Student: This site mixes exposed hydrophobic side chains with arginines and a lysine, mostly on helices. How does a nanobody cover the greasy part while accommodating the positive charges?

The target is a carph-isopro domain-containing protein from Paracoccus, possibly just one domain: MTYAHRIIQKFGGVRAAAAACRKAPSTVQGWKDRGSIPDAEKPLVLAAAIRNGIAISRDDFWPIDSTTSEDAA

The starting nanobody is: QVQLQESGGGLVQAGGSLRLSCAASERLDSLYAMGWFRQAPGREREFLAQIRLSDGRTYYAESVKDRTTISRDNAKNTVYLEMNNLNADDTGIYFCAALKVSRGSSFRAYLYWGQGTQVTVSS

Backbone model:
Amino acid sequence: MTYAHRIIQKFGGVRAAAAACRKAPSTVQGWKDRGSIPDAEKPLVLAAAIRNGIAISRDDFWPIDSTTSEDAA
Amino acid sequence: QVQLQESGGGLVQAGGSLRLSCAASERLDSLYAMGWFRQAPGREREFLAQIRLSDGRTYYAESVKDRTTISRDNAKNTVYLEMNNLNADDTGIYFCAALKVSRGSSFRAYLYWGQGTQVTVSS
């Protein structure tokens, strides 16, 4: 599971993350499909997490090392 | 380091209004966002309002959106919280927060908190 997918799941899925970030669901689906969140969008995602009491840090925006996580494939 | 100073707390009658101020030690245009939270004893800190400082876009917690306004004064490096129709459940410590980001070779984000100001709503 990519870091973008993990962060989106912390919000409760694509539609929940889109609502929280005030983005179109198609935009957030694109982040999930690519497995990455654009650098320009990372501050707004973090600000949305803070508003919603979701524990997201800058470390959550980095890919999981394939040798260290059972989620990584 | 960003320092935040809240003011305007105190005792307020039920049904009344409050206006809190948060002065930042930096220009507001050097910050990504500022916001307000509150905490009653023994409870988790609760989001109230946030303003994005590049464009002034505002965000409110659903529970208070109908009676709450966040605003800013760039000349004073200050963000305000106005809340109307207060009740006993609004009693708590109100905190200002600021999110600062940098866009160098890596993403960096810092969240700063004020010391808080007590608001007590009496009946």
């Amino acid at each position: 599971m990519t870091y973008a997918h993990r962060i989106i799941q912390k919000f409760g899925g694509v539609r929940a993350a889109a609502a929280a970030c005030r983005k179109a669901p198609s935009t957030v689906q694109g982040w999930k499909d690519r497995g990455s969140i654009p650098d320009a969008e990372k501050p707004l995602v973090l600000a949305a997490a803070i508003r919603n009491g979701i524990a997201i840090s800058r470390d959550d925006f980095w890919p999981i090392d394939s040798t260290t996580s059972e989620d990584a494939a | 380091q960003v320092q935040l100073q809240e003011s305007g707390g105190g005792l307020v009658q039920a049904g009344g209004s409050l206006r809190l101020s948060c002065a930042a030690s930096e220009r507001l245009d050097s910050l990504y966002a500022m916001g307000w939270f509150r905490q009653a004893p023994g409870r988790e800190r609760e989001f109230l309002a946030q303003i994005r400082l590049s464009d002034g876009r505002t965000y409110y917690a659903e529970s208070v959106k109908d009676r709450t306004t966040i605003s800013r004064d760039n000349a004073k490096n200050t963000v305000y919280l106005e809340m109307n129709n207060l009740n006993a459940d609004d009693t708590g410590i109100y905190f200002c927060a600021a999110l600062k980001v940098s866009r160098g070779s890596s993403f960096r984000a810092y969240l700063y908190w004020g010391q808080g100001t007590q608001v007590t709503v009496s009946s």

Tutor: We can take it step by step, comparing each variant with the parent, the best design so far. All structures and outcomes here are computed, and none is a measurement. Numbering runs sequentially along each chain, not by an antibody scheme.

Student: What does V101Y do in the nanobody's CDR3?

Tutor: Predicted affinity decreases sharply. Valine rests against the target's P43, while the tyrosine variant has no reliable binding pose. The ring may be too bulky there.

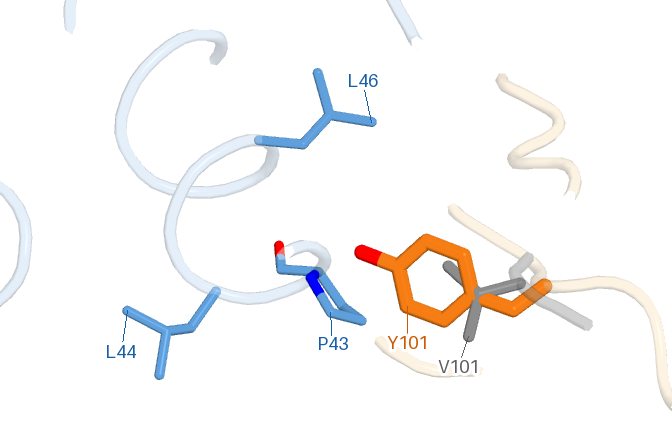
V101Y overlaid on the parent's pose near P43, L44 and L46, with the old side chain gray, the new one orange and target residues blue. In every panel, a dashed line is a polar contact in that particular model; the text goes by what most predictions agree on, which may be fewer bonds.

Student: And Y32G, in CDR1?

Tutor: It is predicted to be very harmful. Tyrosine covers the target's P43 and L44 and hydrogen-bonds to the L44 backbone. Glycine has no side chain for either job, which probably explains why no convincing complex forms.

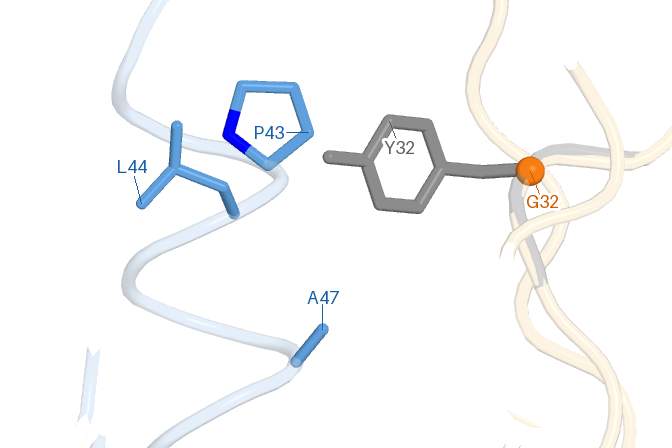
Y32G overlaid on the parent's pose near target P43, L44 and A47.

Student: What about reversing a CDR2 charge with R57D?

Tutor: Predicted binding is improved. The arginine lies against the target's R22, positive beside positive, whereas aspartate forms a salt bridge with it. Trading repulsion for attraction is the likely gain, and D57 joins the parent.

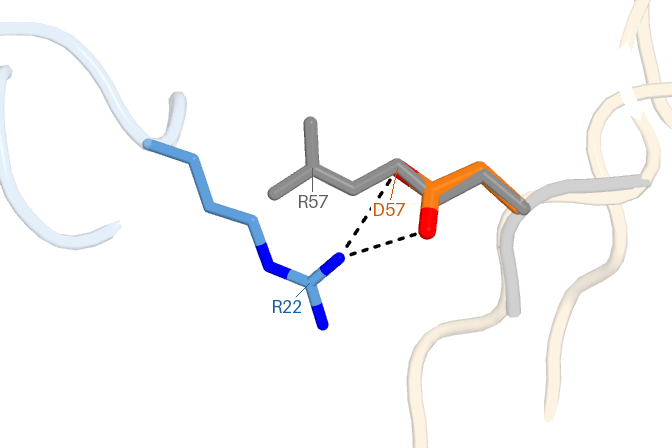
R57D beside target R22, with the old binder overlaid on the new pose.

Student: How does R108N fare in CDR3?

Tutor: It is predicted to bind far worse, with no dependable pose. R108 has no consistent target contact in this parent, so the contacts don't explain the loss.

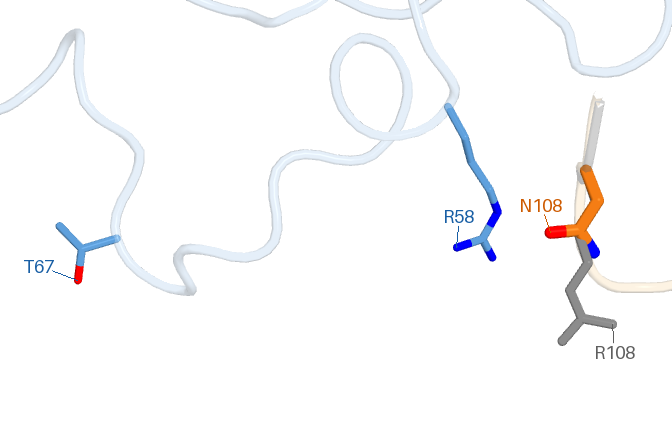
R108N with target R58 and T67.

Student: What happens with Y59Q in CDR2?

Tutor: Predicted binding is greatly reduced, and the placement becomes uncertain. Tyrosine lies against the target's R22 and R51. Arginines pair well with aromatic faces, which glutamine cannot supply.

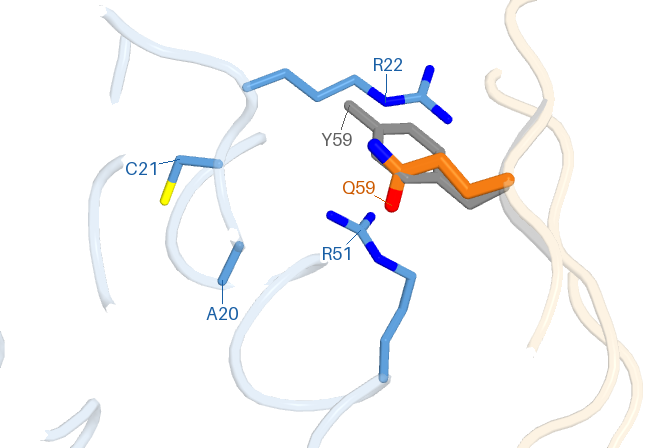
Y59Q overlaid on the parent's pose near target A20, C21, R22 and R51.

Student: Suppose Y32M and L99V come together?

Tutor: The pair is predicted to be strongly deleterious. Y32 covers the target's P43 and L44, and L99 in CDR3 meets A47 and I50. Both replacements are hydrophobic, yet no credible pose remains. Either swap could be responsible, or both.

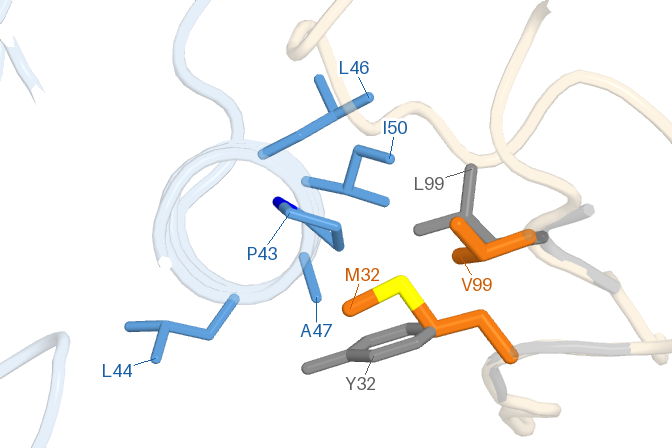
Y32M and L99V overlaid on the parent's pose near target P43, L44, L46, A47 and I50.

Student: And L111E, late in CDR3?

Tutor: Predicted affinity falls steeply, leaving no trustworthy pose. Leucine sits against the target's I50, and burying a carboxylate beside that hydrocarbon would probably be costly, whatever positive charges lie elsewhere.

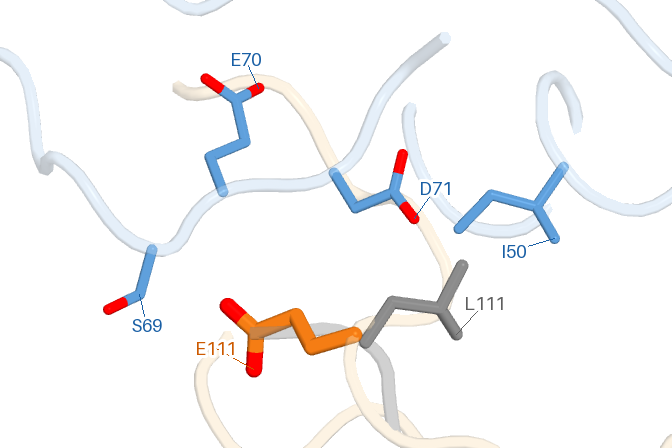
L111E overlaid on the parent's pose near target I50, S69, E70 and D71.

Student: What does Y59S give?

Tutor: A variant predicted to bind much worse, with no settled position. Serine keeps a hydroxyl, but presumably lacks the reach and surface that tyrosine offers the target's R22 and R51.

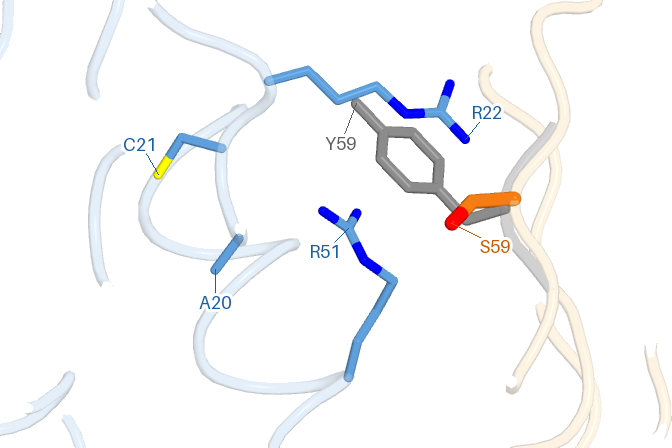
Y59S overlaid on the parent's pose near target A20, C21, R22 and R51.

Student: And Y59N?

Tutor: This too is predicted to be very harmful, with no reliable pose. Three smaller polar replacements now suggest that hydrogen-bonding ability cannot replace a ring against those target arginines.

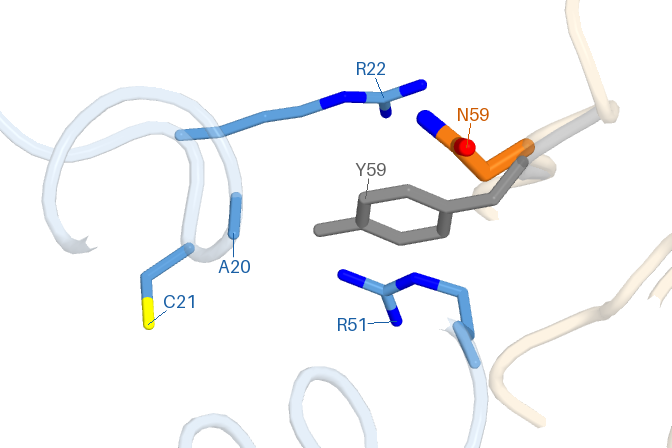
Y59N overlaid on the parent's pose near target A20, C21, R22 and R51.

Student: What about F107M in CDR3?

Tutor: Predicted binding is severely reduced. Phenylalanine nestles against the target's K42, P43 and L46, while the methionine variant finds no convincing fit. A broad, rigid ring seems to matter beyond hydrophobicity alone.

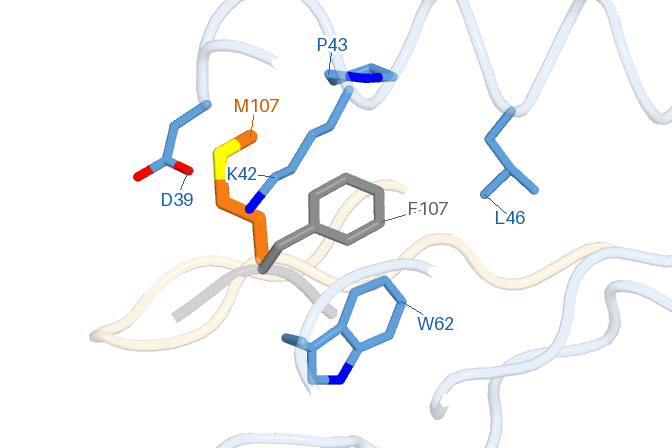
F107M overlaid on the parent's pose near target D39, K42, P43, L46 and W62.

Student: How about nearby A109N?

Tutor: Predicted affinity decreases greatly, and the pose becomes doubtful. Alanine only grazes the target's L46, so lost contact explains little. A larger polar group may fit poorly there.

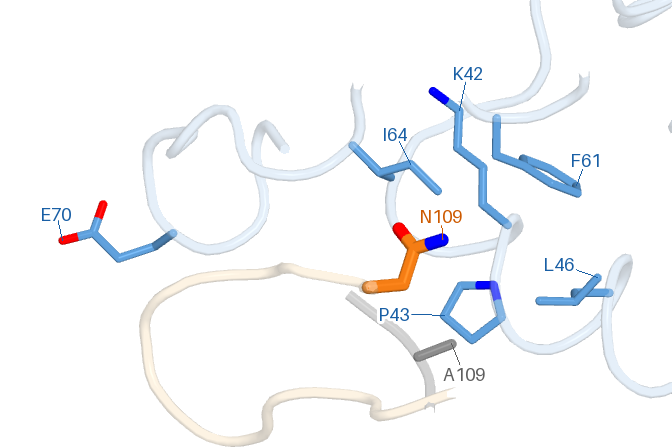
A109N with target K42, P43, L46, F61, I64 and E70.

Student: What follows from L99P?

Tutor: It is predicted to be highly deleterious, with no dependable complex. Proline lacks leucine's reach toward the target's A47 and I50, and it could also distort the base of CDR3.

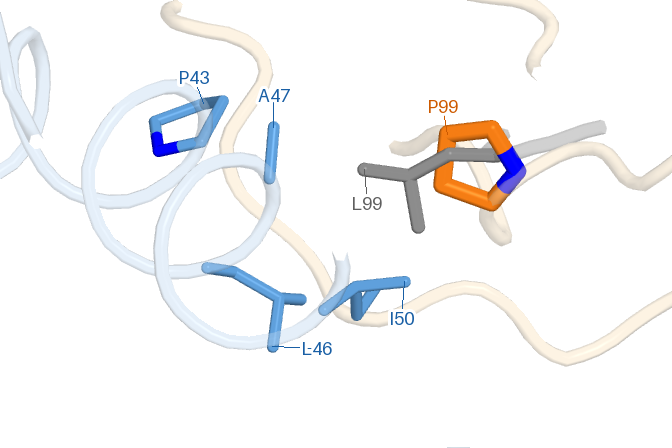
L99P overlaid on the parent's pose near target P43, L46, A47 and I50.

Student: And F107W?

Tutor: That is predicted to be neutral. The pose shifts, and tryptophan keeps the target's K42 and L46 while trading P43 for F61. A larger ring apparently fits without advantage, so the parent keeps F107.

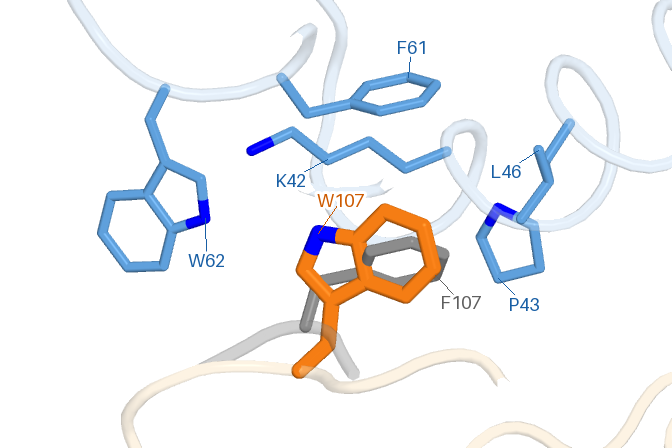
F107W with target K42, P43, L46, F61 and W62.

Student: What does V101K do?

Tutor: It is predicted to bind far worse, without a credible pose. Like tyrosine, lysine is longer and more polar than valine, suggesting that the target's P43 suits a compact nonpolar neighbor.

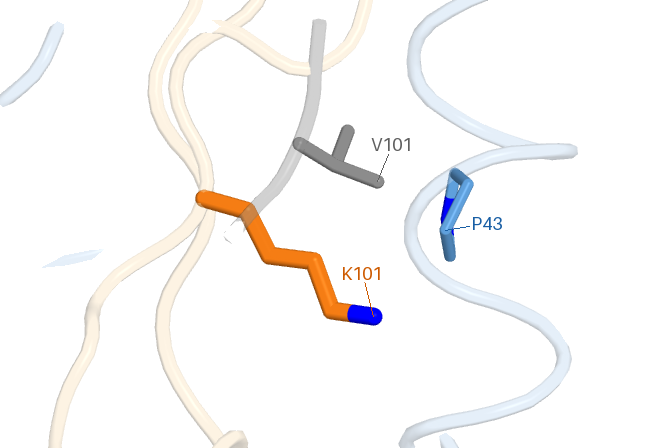
V101K beside target P43.

Student: What about S106P with R108I, both in CDR3?

Tutor: Predicted binding is essentially unchanged. Neither original residue touches the target consistently, whereas P106 meets its W62 and I108 its R58. Added contacts need not bring a net gain, and neither swap is kept.

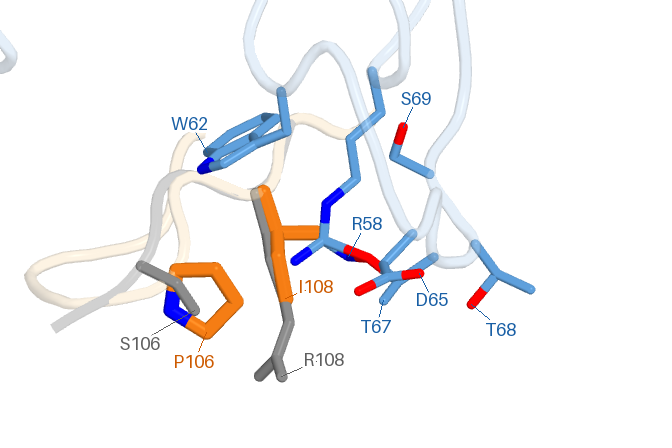
S106P and R108I with target R58, W62, D65, T67, T68 and S69.

Student: And Y59W together with R103P in CDR3?

Tutor: Predicted affinity increases, and both enter the parent. Tryptophan keeps tyrosine's contacts with the target's R22 and R51, while position 103 has no lasting contact before or after. A broader ring or a stiffer loop could help, but their effects cannot be separated. The nanobody's R108 also now lies near the target's like-charged R58.

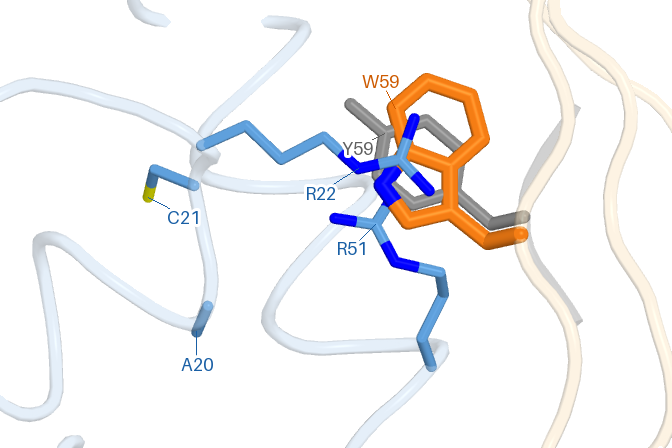
Y59W with target A20, C21, R22 and R51.

Student: What does R108N do on this parent?

Tutor: Here it is predicted to be beneficial, and it is kept. Asparagine replaces the charge clash with a hydrogen bond to the target's R58. The same swap was very harmful in the earlier prediction, when that clash was absent, so its value seems to depend on how the loop sits.

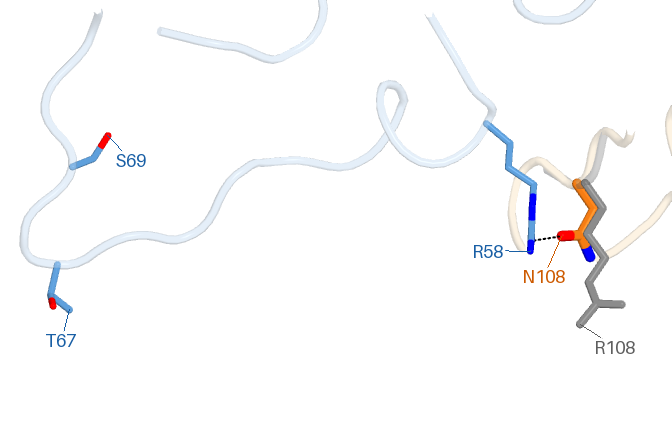
R108N with target R58, T67 and S69.

Student: How does L99I fare?

Tutor: Predicted binding is greatly reduced. Isoleucine still touches the target's L46, A47 and I50, and the nanobody's Q50 gains a hydrogen bond to the A47 backbone, but its F107 loses contact with L46. Branching nearer the backbone may disturb neighboring packing, though these changes hardly explain so large a drop.

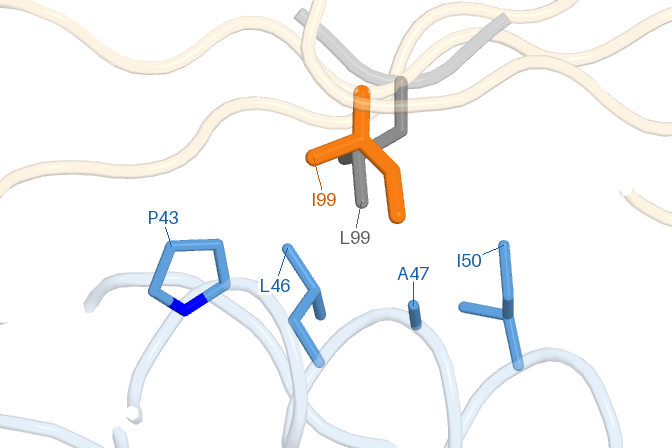
L99I with target P43, L46, A47 and I50.

Student: And Y32L with F107W?

Tutor: Together they are predicted to be very harmful, leaving no reliable pose. In the parent, Y32 covers the target's P43, L44 and A47, and F107 meets K42, P43, L46, R58 and F61. F107W alone was neutral, which casts suspicion on Y32L, but that was on a different parent.

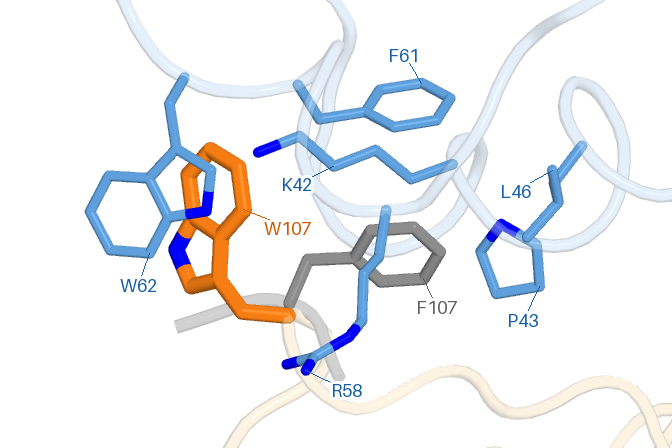
F107W overlaid on the parent's pose near target K42, P43, L46, R58, F61 and W62.

Student: Which design comes out best overall?

Tutor: The one carrying R57D, Y59W, R103P and R108N. It is predicted to bind far better than the start, with a confidently modelled interface: QVQLQESGGGLVQAGGSLRLSCAASERLDSLYAMGWFRQAPGREREFLAQIRLSDGDTWYAESVKDRTTISRDNAKNTVYLEMNNLNADDTGIYFCAALKVSPGSSFNAYLYWGQGTQVTVSS

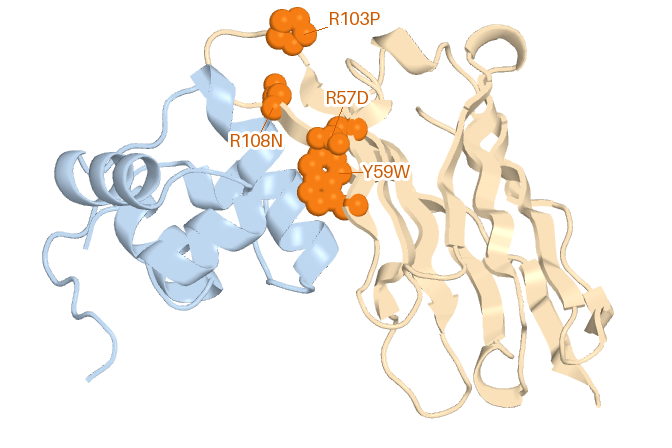
The final complex, with the target pale blue, the nanobody pale orange and side chains that differ from the start as orange spheres.

Student: So what does this target want from a binder?

Tutor: The predictions favor closely fitted cover over the target's helical patch of P43, L44, L46, A47 and I50. On the nanobody, that means tyrosine at 32, compact valine at 101, leucines at 99 and 111, and an aromatic ring at 107, with alanine kept at 109. Framework F37 also meets the target's I50, and F47 and Q50 meet its R51, though these positions are untested.

Around that patch, they favor a partner for each target arginine: aspartate at 57 for R22, an aromatic at 59 against R22 and R51, and, in the final loop context, asparagine at 108 for R58. They disfavor positive charges facing those arginines, small polar residues at 59, and charges or altered shapes in the hydrophobic center, where even leucine to isoleucine is predicted to be costly.